# Designing a nanobody against a bacterial AF1514 family protein

A methionine sits in the middle of this site on a bacterial AF1514 family protein, in a helical stretch that mixes hydrophobic and charged side chains. All structures and binding effects here were computational predictions, with no experimental measurements behind them.

Target sequence: MQNILVSITGTELDFDSARGMAFSLAEKGNKDTSLVAWHDGIKQKHSPCCVRCELGGRPGWEVYGENHQGRLMIIFNDRQYVFIHT

Starting nanobody: QVQLQESGGGLVQAGGSLRLSCAASGNISGIKYYGWYRQAPGKEREFVAGITRSNTDDADSVKGRFTISRDNAKNTVYLQMNSLKPEDTAVYYCAAFDSDVVRLYWGQGTQVTVSS

Predicted starting complex, target first:
């Protein structure tokens, strides 16, 4: 799974903006991309909501994404928001 | 460099409609996301709506009232605003994200004022 690190400064980044930007990045390599996991570091929420909090020192949502065809992990502002796409 | 120019703002009565436009120019081949944002006096800038090639999204506060769309031939993004409320009064900004160089660009903003 490939990582892309994105730093957005000069404005306060919100989840919806980050999700849209992440989608646009993922569409470059896969026009049928799907969002399989995400993390909102501000609200401390993630999807899928029912995975283990941690698995082998890694967040459960991250491991889930990797095991469910996650191709690309897009990381905003030092994990403020994270999106895993196919 | 990318330039974004908003237009279509103005004064409108509550219940009315406006259509905002955002024209993109410059080296725009990498722009794969556009967003509309707004900032009321004394408040932080907030997300209104966003669009990619295949997806759109909007904030809960404007769902069912605002619609984002794009015309790729004109390199222009629109925000159709219906059923306007005084709470929608703000400066509206267009933003564009270049996914090739991973860079976000902002327009100068257009004022929308909704009177009772």
């Amino acid at each position: 799974m490939q990582n892309i690190l994105v730093s957005i400064t000069g404005t306060e980044l919100d989840f919806d903006s980050a999700r849209g930007m992440a989608f646009s990045l993922a569409e470059k390599g896969n026009k049928d991309t799907s969002l399989v996991a995400w993390h909102d570091g501000i609200k401390q929420k993630h999807s899928p909501c029912c995975v283990r909090c941690e698995l082998g020192g890694r967040p459960g949502w991250e491991v889930y994404g990797e095991n469910h065809q996650g191709r690309l992990m897009i990381i905003f502002n030092d994990r403020q928001y994270v999106f895993i796409h196919t | 460099q990318v330039q974004l120019q908003e237009s279509g703002g103005g004064l409108v009565q509550a219940g009315g409609s406006l259509r905002l436009s955002c024209a993109a120019s410059g080296n725009i081949s990498g722009i794969k996301y556009y967003g509309w944002y707004r900032q009321a006096p004394g408040k932080e800038r907030e997300f209104v709506a966003g669009i990619t090639r295949s997806n759109t999204d909007d904030a809960d506060s404007v769902k069912g009232r605002f619609t984002i769309s794009r015309d790729n031939a004109k390199n222009t993004v629109y925000l159709q605003m219906n059923s306007l409320k005084p709470e929608d009064t703000a400066v509206y900004y267009c933003a564009a994200f270049d996914s090739d160089v991973v860079r976000l660009y902002w327009g100068q903003g257009t004022q929308v004022t909704v009177s009772s």

Numbering is sequential along each chain, rather than following an antibody scheme. Each variant carried one nanobody mutation and was compared with the parent sequence, meaning the best design up to that point.

## CDR2 near target K31

For the R53K variant, binding was predicted to be weaker than the parent's. This CDR2 arginine had rested against target K31 and hydrogen-bonded to its backbone, whereas lysine only grazed target E27. Binder K32 also lost contact with target S24. Lysine kept the charge, but probably could not match arginine's reach and hydrogen-bonding geometry.

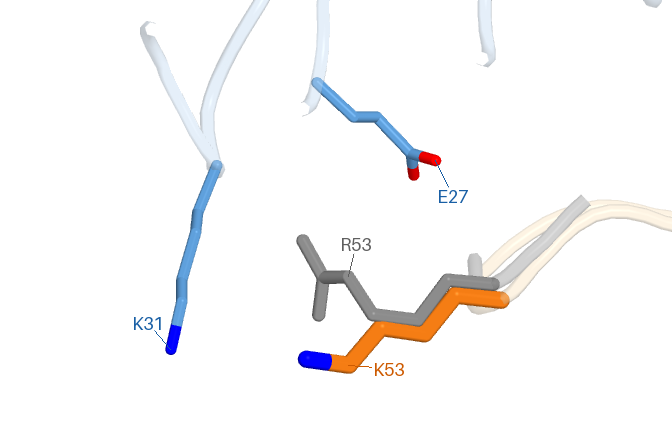
R53K near target E27 and K31, with the old side chain in gray, the new one in orange and target residues in blue. In every panel, a dashed line is a polar contact in that particular model; the description keeps to bonds found in a majority of the models.

## CDR3 and the hydrophobic patch

The modelled grip of the F97P variant loosened sharply. In CDR3, F97 had lain against target M21 and L25, and with proline there was no reliable bound structure. Proline offers much less hydrophobic surface and constrains the backbone, either of which could have mattered.

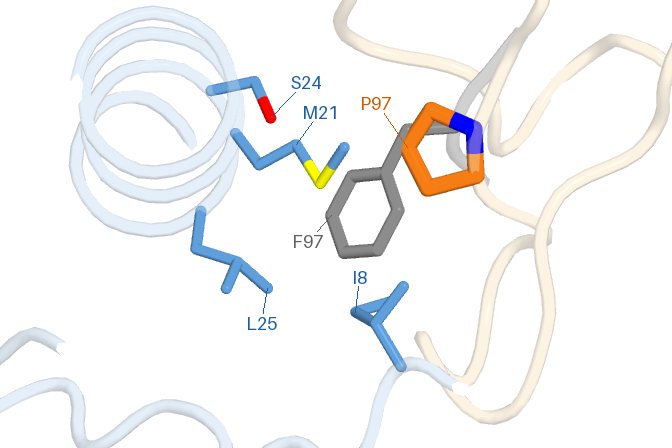
F97P laid onto the parent's pose, with target I8, M21, S24 and L25.

F97L was predicted to weaken binding greatly. It too gave no trustworthy model of the complex. Leucine is hydrophobic but smaller than phenylalanine, which suggested that covering target M21 and L25 took more than a greasy side chain.

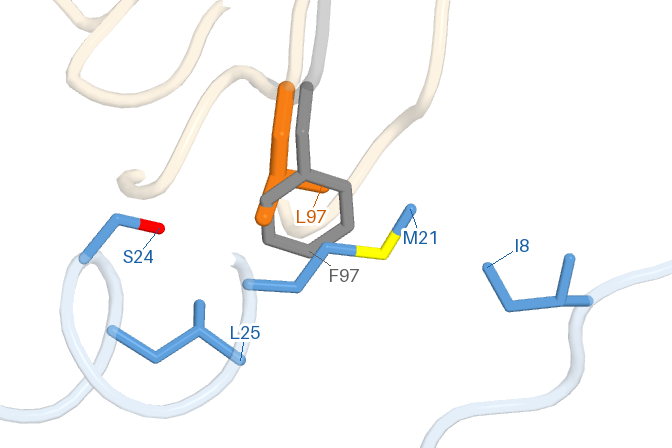
F97L beside target I8, M21, S24 and L25.

With V102W in place, the binder fell far below the parent in the predictions. This CDR3 valine had touched V6 on a target strand, while the tryptophan variant could not be placed with confidence. The indole may simply have been too bulky.

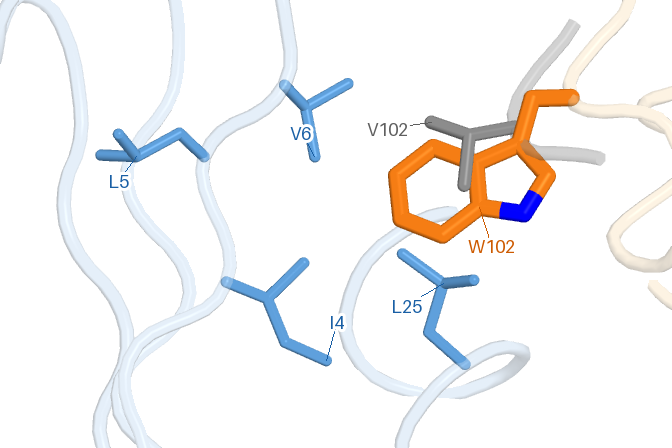
V102W beside target I4, L5, V6 and L25.

The F97Y variant looked like a much worse binder in the modelling. No dependable binding arrangement emerged, although tyrosine adds only a hydroxyl. That group may have lacked room or a polar partner near target M21 and L25.

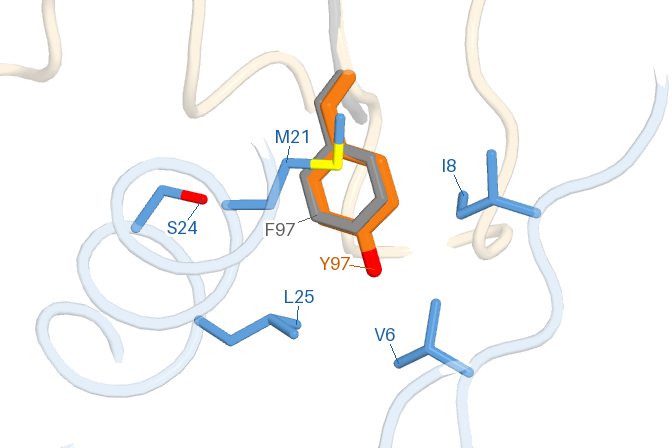
F97Y laid onto the parent's pose, with target V6, I8, M21, S24 and L25.

## The loops along the helix and neighboring strand

For the T52D variant, expected binding was weaker than the parent's. The CDR2 threonine had contacted target S24 and hydrogen-bonded to E27, while aspartate leaned on target F23 instead. Binder R53 gained contact and a salt bridge with E27, but binder S54 lost its backbone hydrogen bond to it. Binder K32 and Y33 also lost their contacts with target S24 and M21, respectively. Putting a carboxylate where a hydroxyl had partnered a glutamate plausibly unsettled the loop.

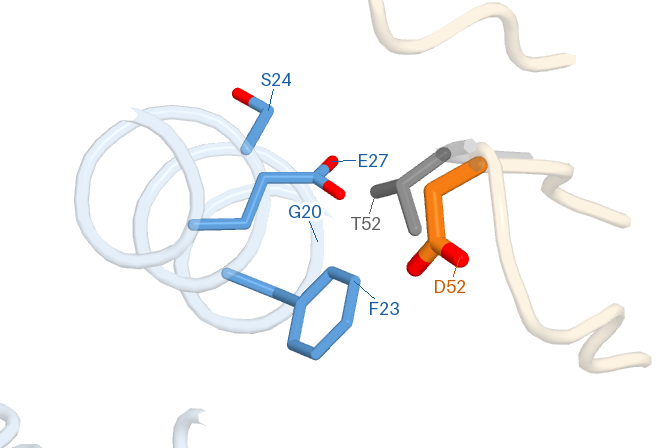
T52D beside target G20, F23, S24 and E27.

The predicted grip of the V102I variant tightened. Isoleucine kept valine's contact with target V6. Elsewhere, binder R53 gained a backbone hydrogen bond to target E27, and binder K32 lost contact with S24. One extra carbon may have improved the hydrophobic fit without tryptophan's bulk, though the contacts did not establish that. V102I became part of the parent sequence.

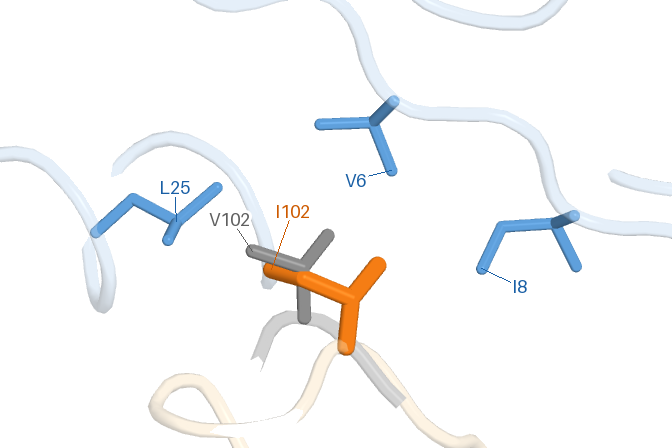
V102I beside target V6, I8 and L25.

S99G was predicted to strengthen binding. The CDR3 serine had sat against target L25 and made a backbone hydrogen bond to K28, yet glycine only brushed both. Those losses did not explain the gain, though glycine's backbone freedom may have let the loop relax. S99G was carried forward.

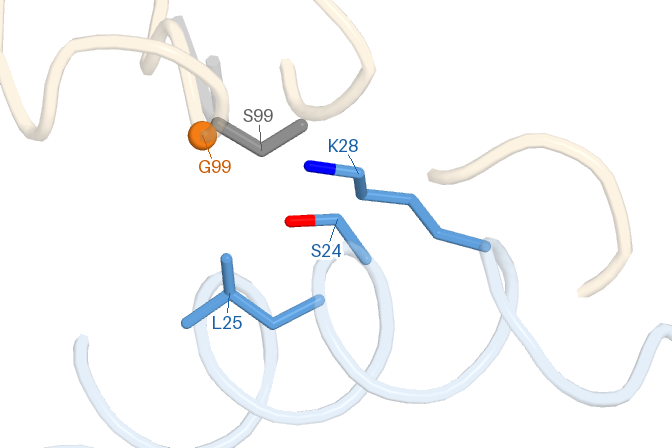
S99G beside target S24, L25 and K28.

With K32G in place, the binder was computed to outperform the parent. By then this CDR1 lysine made only glancing contact with target S24. Glycine lay lightly against S24 and E27, and binder T52 gained contact with target F23. Removing a long, little-used side chain may have helped the neighboring loop settle, and K32G was kept.

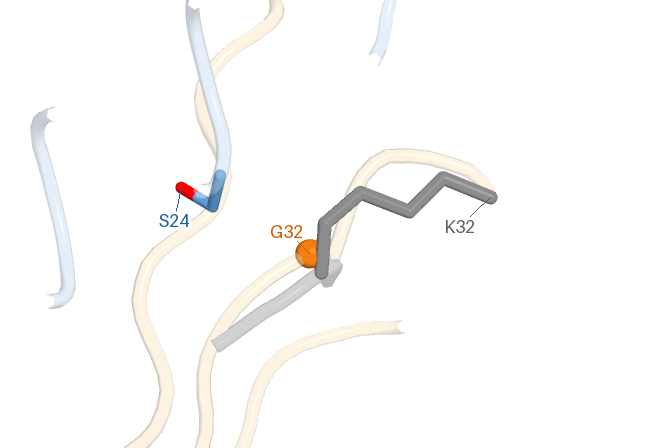
K32G beside target S24.

## The helix face from D16 to L25

The N55R variant looked like neither a better nor a worse binder in the predictions. In CDR2, arginine rested on target F23 just as asparagine had, and its added length and charge brought no evident benefit. The parent kept N55.

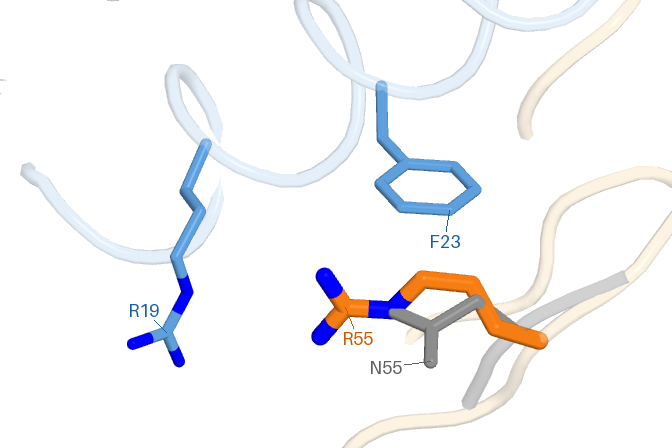
N55R beside target R19 and F23.

For the Y33H variant, binding was expected to be weaker than the parent's. The CDR1 tyrosine had covered target G20 and M21, but histidine reached only G20. Glycine leaves an opening on a helix surface, and the larger ring seemed better able to span it and meet the methionine.

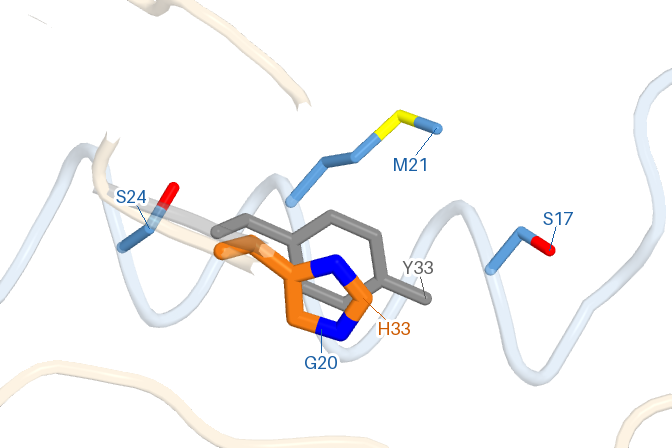
Y33H beside target S17, G20, M21 and S24.

The computed grip of the F97R variant loosened drastically. The modelling produced no credible complex. A charged group would be costly to bury against target M21 and L25, which was a likely reason.

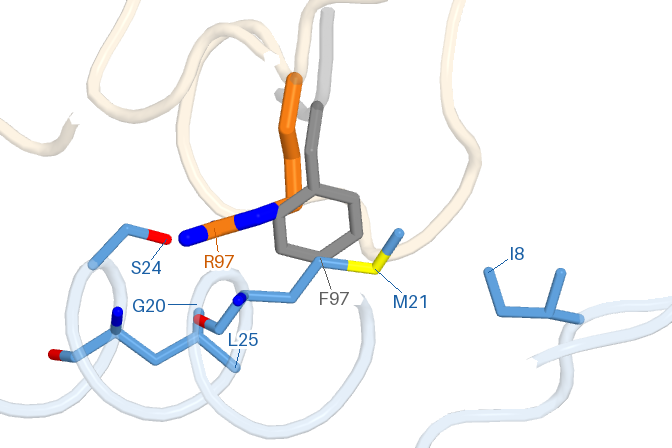
F97R laid onto the parent's pose, with target I8, G20, M21, S24 and L25.

F97L, now on the parent carrying V102I, S99G and K32G, was predicted to weaken binding, though less severely than before. This time leucine retained the contacts with target M21 and L25. Binder G99 gained a backbone hydrogen bond to target K28, and binder I102 reached L25. The improved background apparently cushioned the change, but leucine probably still filled the space less well than phenylalanine.

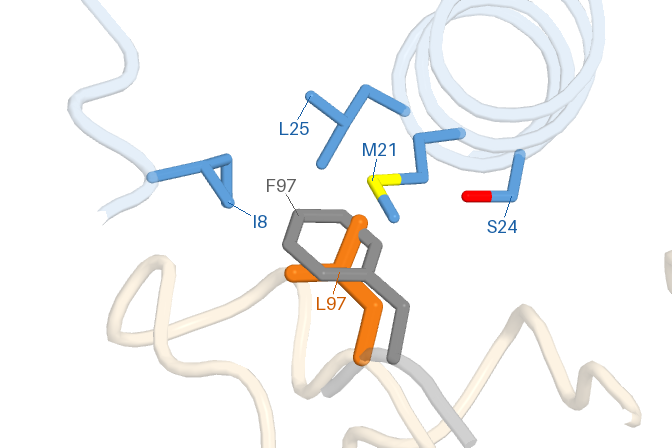
F97L beside target I8, M21, S24 and L25.

With F97H in place, the binder was predicted to underperform the parent by a wide margin. Its position on the target could not be modelled reliably. Histidine is flat, but smaller and more polar than phenylalanine, so it was presumably a poor partner for target M21 and L25.

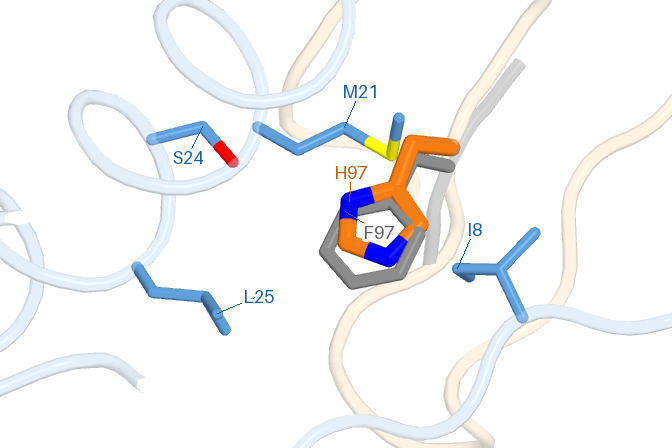
F97H beside target I8, M21, S24 and L25.

The D57T variant looked about as good a binder as the parent in the modelling. The CDR2 aspartate had formed a salt bridge with target R19 while sitting close to the negative charge of target D16. Threonine hardly reached either, so the lost attraction and relieved repulsion may have cancelled. D57 stayed.

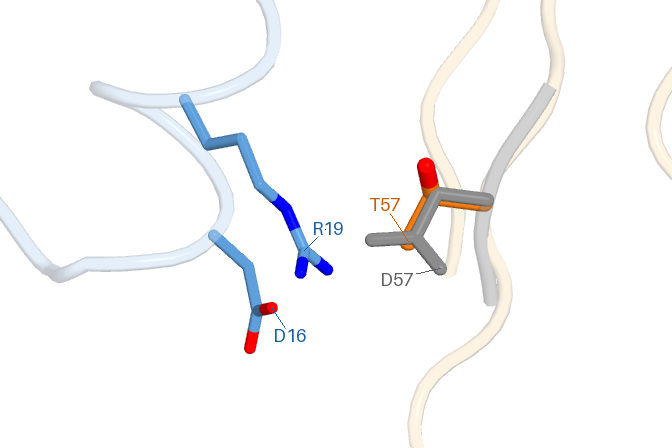
D57T beside target D16 and R19.

For the N55T variant, predicted binding was on par with the parent's. Threonine maintained the contact with target F23, as asparagine and arginine had, suggesting a position tolerant of quite different side chains. N55T was not adopted.

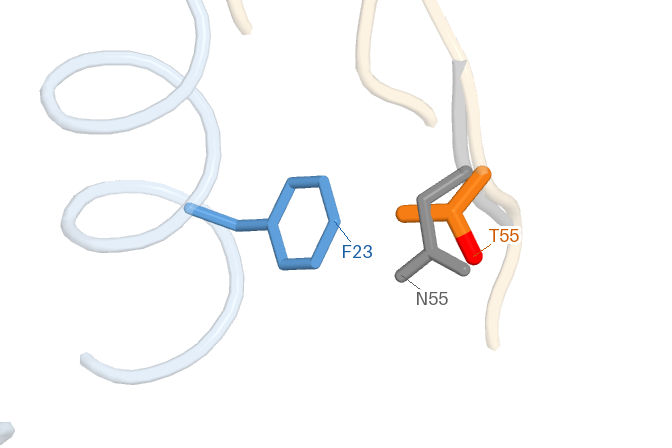
N55T beside target F23.

## The whole interface

The best design combined V102I, S99G and K32G. It was predicted to bind far better than the starting nanobody, and its modelled interface was of high confidence.

Final nanobody: QVQLQESGGGLVQAGGSLRLSCAASGNISGIGYYGWYRQAPGKEREFVAGITRSNTDDADSVKGRFTISRDNAKNTVYLQMNSLKPEDTAVYYCAAFDGDVIRLYWGQGTQVTVSS

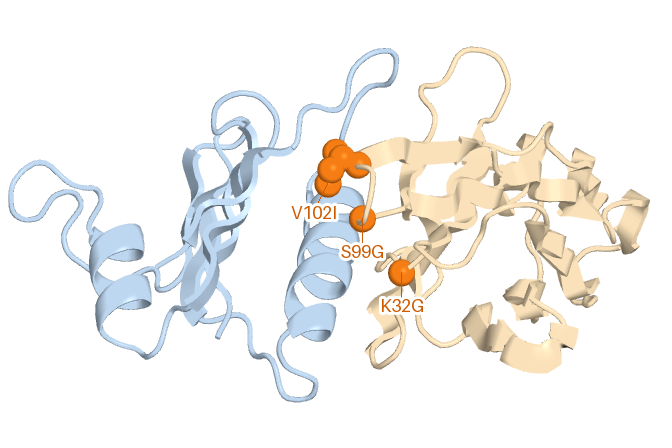
The final complex, with the target in pale blue, the binder in pale orange and side chains that differ from the start as orange spheres.

The predictions favored a hydrophobic core over target M21 and L25, built on binder F97, with Y33 spanning G20 and M21. Every replacement tried at 97 did worse, whether smaller, more polar or charged. At binder 102, facing target V6, isoleucine beat valine, and tryptophan did far worse.

Around that core, the models favored glycine at binder 32 and 99, threonine over aspartate at 52, and arginine over lysine at 53. Binder residues 52 to 54 hydrogen-bonded to target E27, while 55 and 57 tolerated the changes tried. Other final contacts went untested by mutation: binder D100 paired with target K28, L104 met I8 and M21, and framework Y37, R45 and F47 engaged S17, T11 and D16, respectively.

On these predictions, a binder for this site should keep both aromatic rings over the helix, and avoid polar groups at 97, a bulky ring at 102 and a negative charge at 52.